# Recognition of a DUF2171 protein by an antibody Fv

The target was a DUF2171 domain-containing protein from Gammaproteobacteria: MNYIDGQTAMVGDEVLIDGRHKGIVVACIDSGQYTAQYPQSEWAYLVEGTLIDTDFGGLIHYKNSANESIALVKRGVNL

The starting Fv was: VH: QVQLVQSGAEVKKPGASVKVSCKAFGYTSKPATDHWVRQAPGQGLEWVGWIYPGSGRTNYAQKFQGRVTMTRDTSISTAYMELSRLRSDDTAVYYCARYYFTPDPLQIWGQGTMVTVSS VL: DIQMTQSPSSVSASVGDRVTIACRASESVLNGFNWYQQRPGKAPQLLIYAADSLKSGVPSRFSGSGSGTDFTLTINSLQPEDFATYYCQQKRNHTYTFGGGTKLEIK

Computed backbone of the complex, before any changes:
């Protein structure tokens, strides 16, 4: 998944969704980036997209065709 | 579309346990969390806990810690909630609800299971 | 756990009225806040998520506002189908707590 500015999503990123809601990227299924809390064996079945832990809805799965505007706020540190 | 069908009504004595099932019908690849919510007669909604579909990780409301166990059998698409050491104030309708991890959130609720605890 | 105080517990109103229901969280829930409608004998239905976002298919006469600890549901120009019980819910820190409910009755 790419952000609105064209950068590729990475685990640990802080993002802004639709200009108002904060989130942390916790898995990038497209690029095979997972964490101990969100392991590949549990989440790769989604095939595509990105898992974001959001301030409004908890965990959300965003597909690459999602209509939401997702902007990078800050590259995260290693998780 | 996914439908959630719960097991039938139960009558229990104080001190017993109850295990309510919630079977999902219909296909979807969307990720979801299974929640349990209860409602005593004439009362409001009370969140009991949730279970993640793949990992089996759970989170329970503090009021139910030590008395509730949520499990899932993925081979038959069924979630379970077991409540032990029943009291009369556990008399309620118990709902299962599937909360999908979608941007425009989708929630599917079961029909509810009445659990009556009486001496 | 975060406690939710919902007020009023009941409201009597007429078709066409505007109704406001309030909910207060014991600590900030950021935007992790929902409103539900429950008709008698039915399971709850999500109306508003993220404090102010309408669920698809919900009429625009429903609106939510607030952030942090103080939240409001407003129903403009009440319709007969709006007479139901309304619940707020917080969902911060992966816990989910409902308010006590507000029963909206026809005057």

HC and LC mark the binder's heavy and light chains, and unprefixed residues belong to the target. Numbering is sequential along each chain. All structures and binding outcomes here came from computation, and none was measured.

The site comprised a helical patch (E42, W43, Y45, L46), a strand (L59 to Y62), and a loop (D55 to G58) with R20 and H21 nearby. The HC met the helix and strand, while the LC met the loop and its neighbours.

## The central strand and its flanks

The first candidate carried HC F101→L in CDR-H3. The phenylalanine lay against W43, L59 and I60 and shared a backbone hydrogen bond with H61. The edit was predicted to be a large improvement, and this candidate became the current lead. Leucine kept everything but the I60 contact, so a smaller, more flexible hydrophobe may have fitted more comfortably.

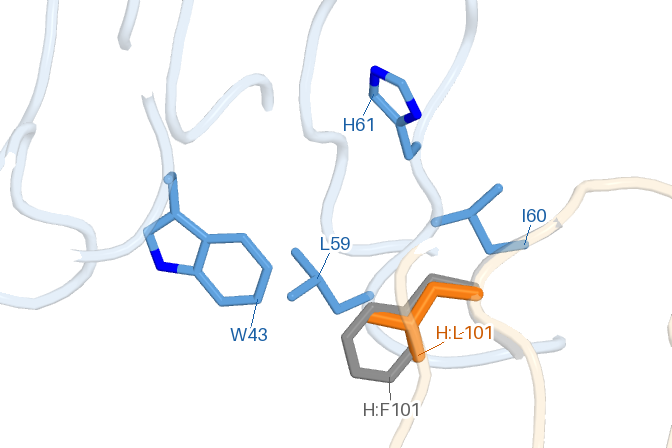
HC F101→L beside W43, L59, I60 and H61, with the old side chain gray, the new one orange and target residues blue. In every panel, a dashed line is a polar contact in that particular model; the description keeps to bonds found in a majority of the models.

HC Y52→G and LC G32→R came together. The tyrosine rested on W43, and the glycine's backbone hydrogen-bonded to that of D55. Against the current lead, the pair was predicted to give a far poorer binder. The Fv could not be placed reliably. Lost aromatic packing or crowding at the loop could have been responsible.

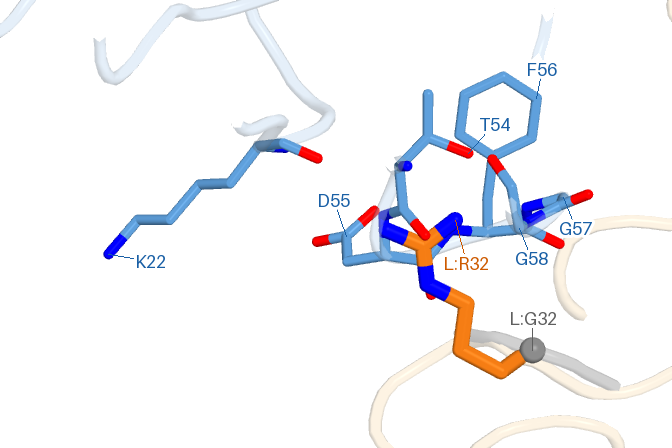
LC G32→R, laid onto the earlier design's pose, near T54 to G58.

LC H94→Y replaced a CDR-L3 histidine that grazed Y38, D53, G58 and L59. Placed in the current lead, it shifted computed binding unfavorably. Tyrosine lay against D53 and G58 and hydrogen-bonded to D53 and the L59 backbone, gains that did not explain the decline.

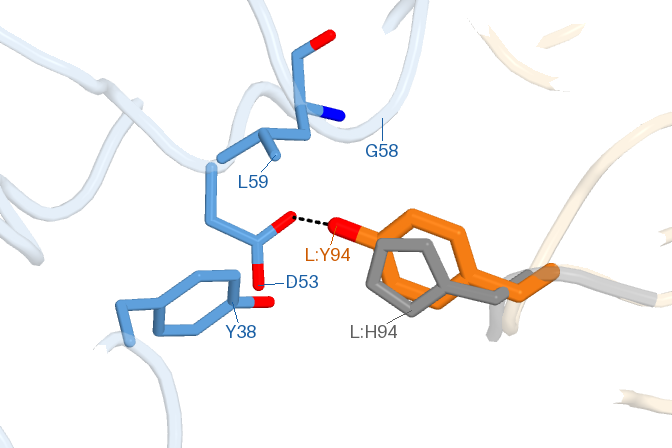
LC H94→Y among Y38, D53, G58 and L59.

The next candidate combined HC R57→K with HC P103→E. The arginine hydrogen-bonded to the Q37 backbone, and the proline sat against I60, Y62 and E68. Predicted binding went down. Lysine formed a salt bridge with E42, while glutamate touched F56 and hydrogen-bonded to Y62 but approached D18. Repulsion between those two acids may have contributed.

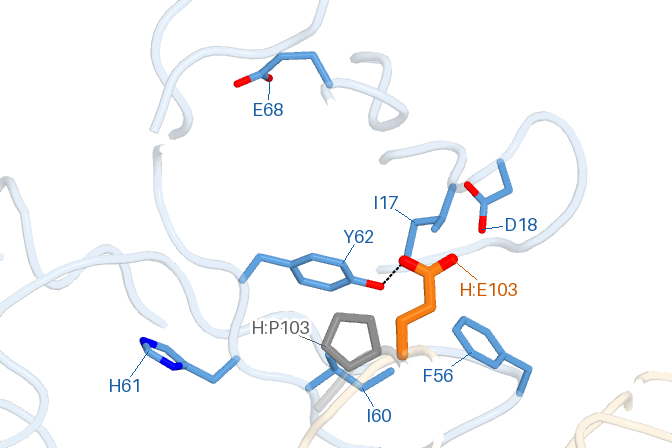
HC P103→E near D18, F56, I60, Y62 and E68.

HC P103→V changed only that proline on I60, Y62 and E68. It was likely a large setback. Valine retained Y62 and E68 but lost I60, suggesting that hydrophobicity could not replace the ring's shape or its restraint of CDR-H3.

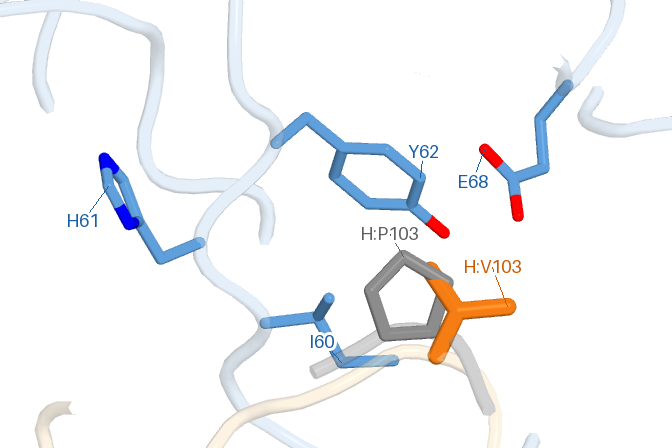
HC P103→V beside I60, Y62 and E68.

## The helix edge and the strand

HC S29→D altered a CDR-H1 serine that skimmed Y45 and L46. It was predicted to leave binding essentially unchanged and was not kept. Aspartate only brushed L46, so the position was probably too peripheral to matter.

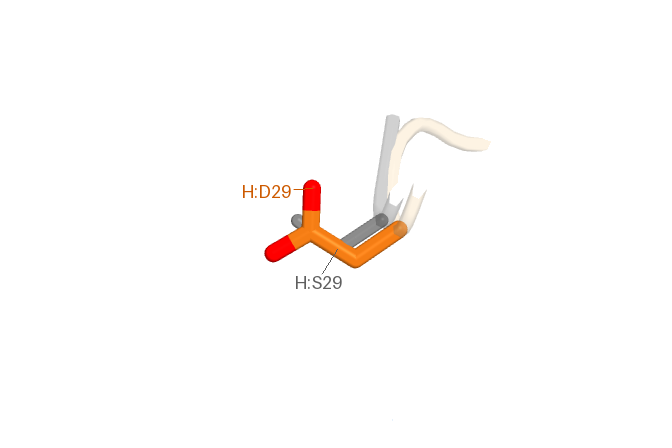
HC S29→D, with no target residue close enough to be drawn.

HC P31→A accompanied HC L101→I. The proline contacted L46 and H61, and the leucine lay on W43 and L59. Together they moved modelled binding in an unfavorable direction. Alanine lost H61, while isoleucine kept the backbone bond but traded W43 for packing against I60 and H61. Either loss could have mattered.

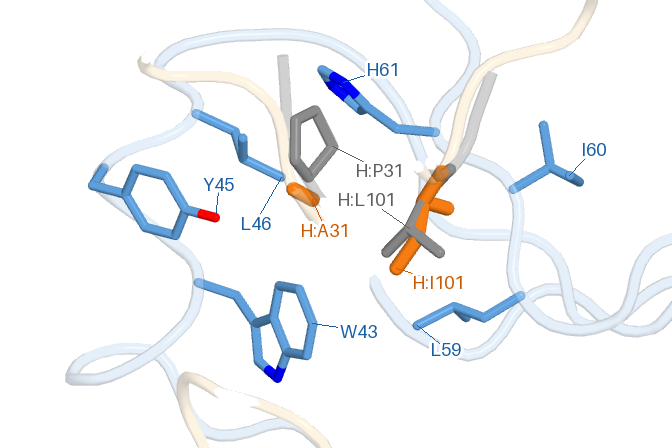
HC L101→I and HC P31→A near W43, L46, L59, I60 and H61.

HC P103→T put a small polar residue where proline met I60, Y62 and E68. Expected binding fell sharply, and no dependable bound arrangement emerged. Like valine, threonine branches close to the backbone and lacks proline's ring, which may have unsettled the loop.

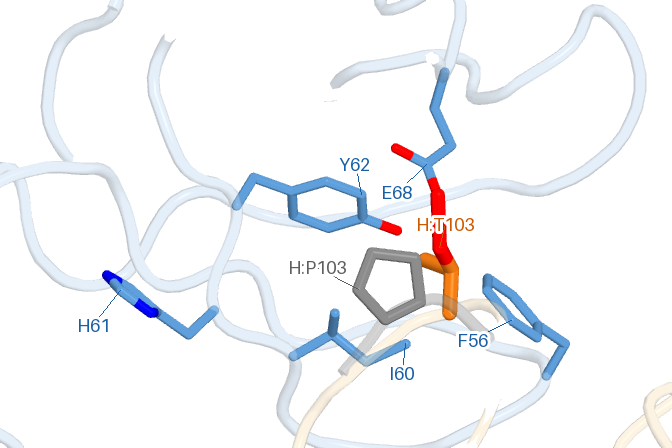
HC P103→T with F56, I60, Y62 and E68.

## The D55 loop and the helical patch

HC P31→V was paired with LC D52→Q. The proline touched L46 and H61, and the CDR-L2 aspartate formed a salt bridge with R20. The pair was likely a major setback. Valine preserved both contacts, but glutamine found no stable partner, and HC L101 lost W43. The broken salt bridge was a plausible cause, though it was not tested alone.

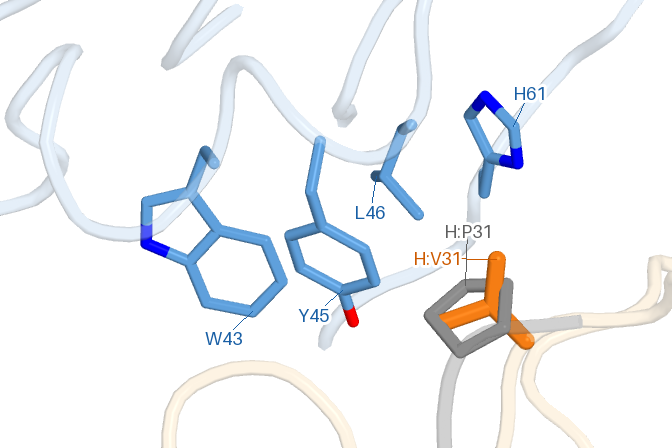
HC P31→V beside W43, Y45, L46 and H61.

In HC S55→K with LC G32→A, the original serine hydrogen-bonded to E42 and the glycine to the D55 backbone. Relative to the current lead, a poorer binder was predicted. Lysine touched E42 without the hydrogen bond, while alanine kept its backbone bond and added F56. The cost may have come from the lost bond or from strain where glycine had been.

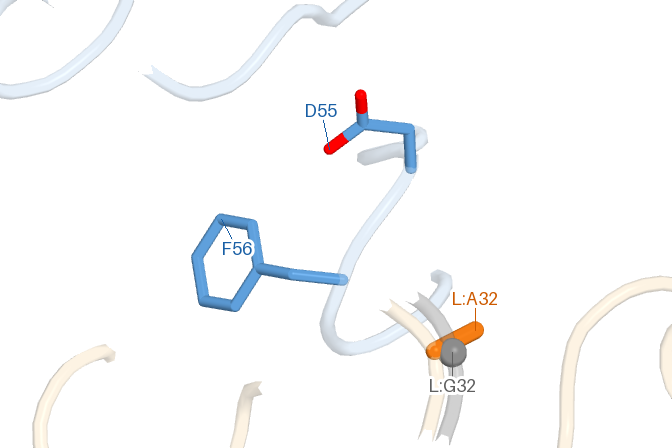
LC G32→A next to D55 and F56.

Another candidate joined HC G54→H to LC N31→Y. The CDR-H2 glycine had no lasting contact, and the CDR-L1 asparagine lay against H21 and F56. The edits shifted predicted binding very favorably, and both entered the current lead. Histidine nestled against E42, W43 and Y45, hydrogen-bonding to Y45 and the E42 backbone. Tyrosine kept H21 and F56 and added packing and a backbone bond with D55. Both rings plausibly covered unused surface, although their contributions were not separated.

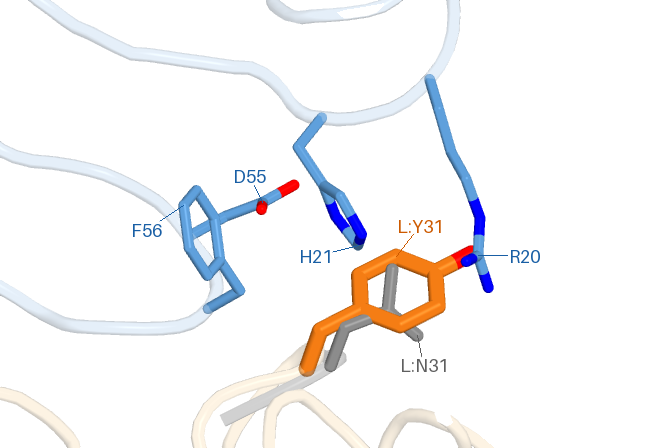
LC N31→Y among R20, H21, D55 and F56.

HC L101→T shortened the side chain resting on W43 and L59. Computed binding dropped steeply. Threonine held L59 and the H61 backbone bond but lost W43, and LC Y31 lost its H21 contact and D55 backbone bond. A longer nonpolar side chain here seemed to help seat both chains.

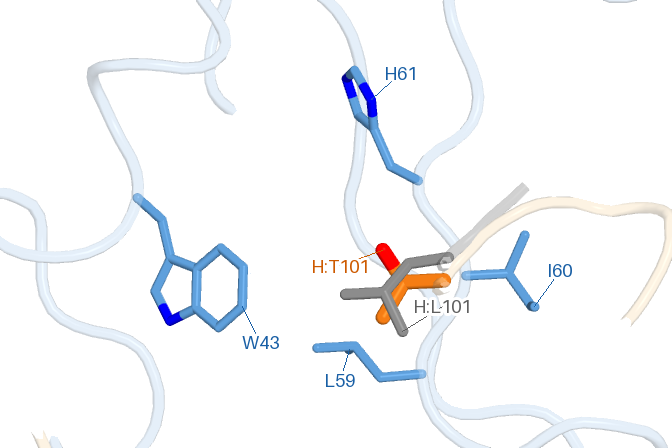
HC L101→T beside W43, L59, I60 and H61.

HC R57→L came with LC Y31→R. The arginine engaged E42 and the Q37 backbone, and the tyrosine covered H21, D55 and F56. This candidate was predicted to bind far more weakly than the current lead. Leucine made no persistent contact, and HC H54 lost W43. The new arginine gave up packing against D55 and sat near R20, so repulsion may have compounded the lost E42 salt bridge.

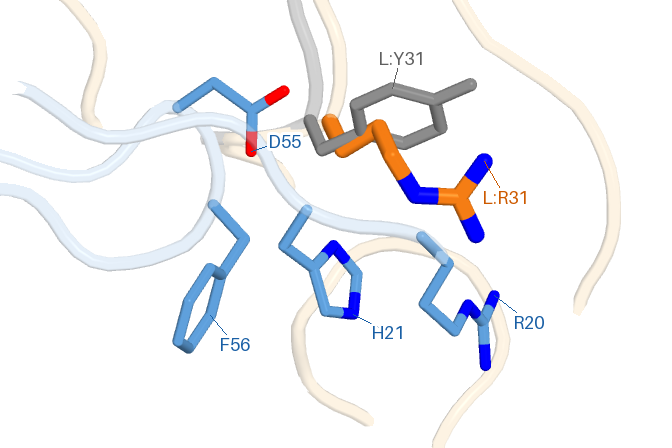
LC Y31→R near R20, H21, D55 and F56.

HC R57→K then appeared alone, replacing the arginine that bridged to E42 and bonded to Q37. It left modelled binding about where it was and was not adopted. Lysine merely brushed both residues, and HC S55 lost its E42 hydrogen bond. These exact bonds therefore looked dispensable, which pointed to HC P103→E as the likelier liability in the earlier pairing.

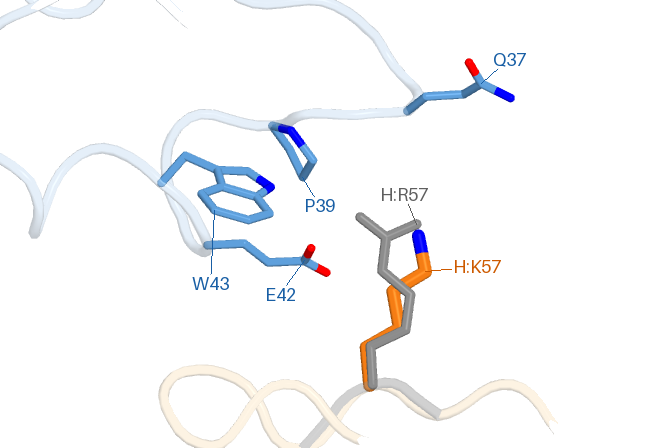
HC R57→K near Q37, P39, E42 and W43.

## Where CDR-H3 and the light chain met the target

HC P105→G, LC L30→S and LC K91→H were made together. The proline had no regular target contact, the leucine touched D55, and the lysine lay on G57. The trio was likely an improvement and was carried into the current lead.

Glycine still made no steady contact, serine added a hydrogen bond to D55, and histidine stayed on G57. HC P103 gained F56, LC R92 gained D55 and LC H94 gained G58, while CDR-H2 lost some contacts with E42 and Q37. A closer fit around the target loop may have outweighed those losses, but no single edit could be credited.

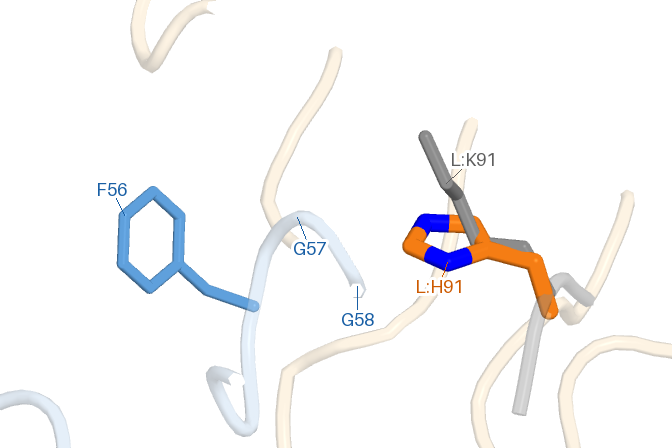
LC K91→H beside F56, G57 and G58.

LC H91→N replaced the histidine lying on G57. Predicted binding stayed about level, and histidine was retained. Asparagine only skirted F56, G57 and G58, suggesting that close packing here contributed little.

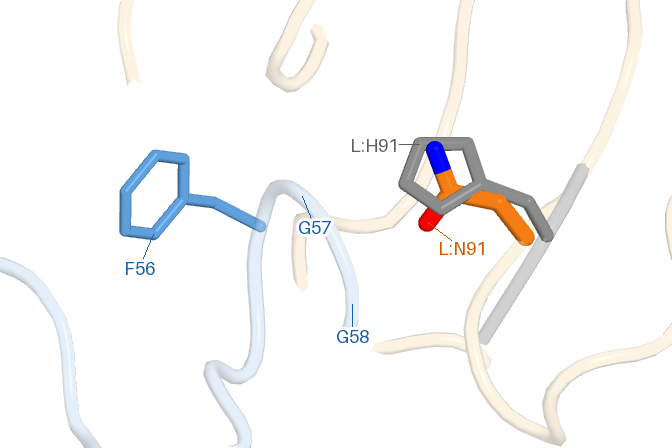
LC H91→N beside F56, G57 and G58.

HC L101→W was combined with LC Y31→N. The leucine met W43 and L59, and the tyrosine met H21, D55 and F56. The combination was likely a setback. Tryptophan added L51 and I60, while asparagine kept its backbone bond to D55 but no longer packed there. Excess bulk, as suspected for phenylalanine, or the missing tyrosine ring could have accounted for it.

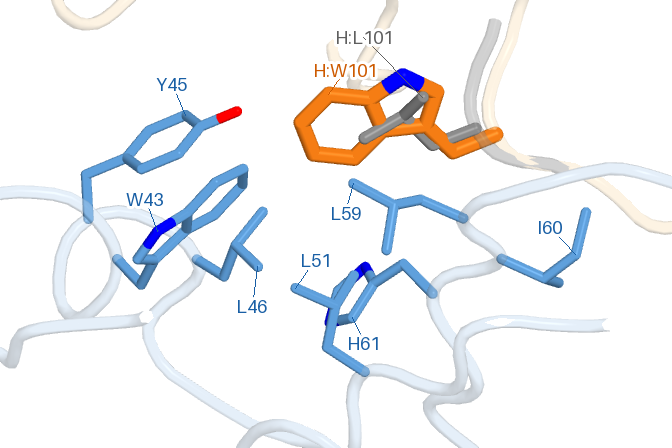
HC L101→W among W43, L51, L59, I60 and H61.

HC T102→S removed a methyl group from a residue in glancing contact with I60. The prediction was an essentially unchanged binder, so the current lead stood. Serine touched I60 just as lightly, and the methyl apparently did little.

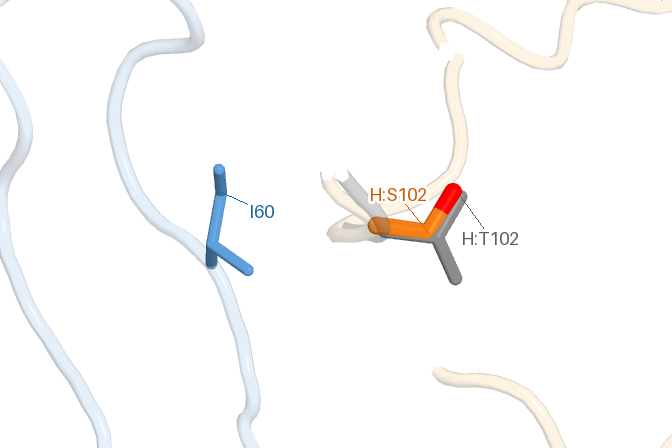
HC T102→S next to I60.

## The interface as a whole

The best design carried HC G54→H, HC F101→L, HC P105→G, LC L30→S, LC N31→Y and LC K91→H. Its interface was modelled with confidence, and it was predicted to bind far better than the start.

Its sequence was: VH: QVQLVQSGAEVKKPGASVKVSCKAFGYTSKPATDHWVRQAPGQGLEWVGWIYPHSGRTNYAQKFQGRVTMTRDTSISTAYMELSRLRSDDTAVYYCARYYLTPDGLQIWGQGTMVTVSS VL: DIQMTQSPSSVSASVGDRVTIACRASESVSYGFNWYQQRPGKAPQLLIYAADSLKSGVPSRFSGSGSGTDFTLTINSLQPEDFATYYCQQHRNHTYTFGGGTKLEIK

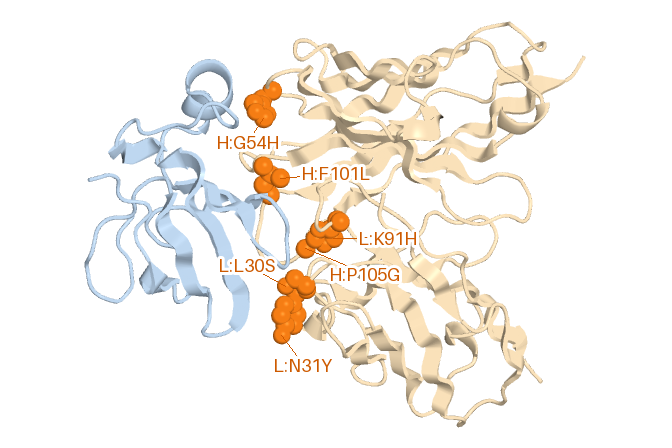
The final complex, with the target pale blue, the binder pale orange and side chains that differ from the start as orange spheres.

Along the strand, the predictions favored leucine at HC 101, spanning W43 and L59 with its backbone bonded to H61, and proline at HC 103 against F56, I60 and Y62. Single edits supported both choices.

The other preferences rested on combined edits. At the helix, the predictions favored histidine at HC 54, with HC P31, HC Y52 and HC S55 retained. Around the loop, they favored a small hydrogen-bonding residue at LC 30, tyrosine at LC 31, glycine at LC 32 and an acid at LC 52 facing R20.

They disfavored phenylalanine or threonine at HC 101, replacement of HC P103, and tyrosine at LC 94. With less certainty, they also argued against an acid near D18 or a base near R20.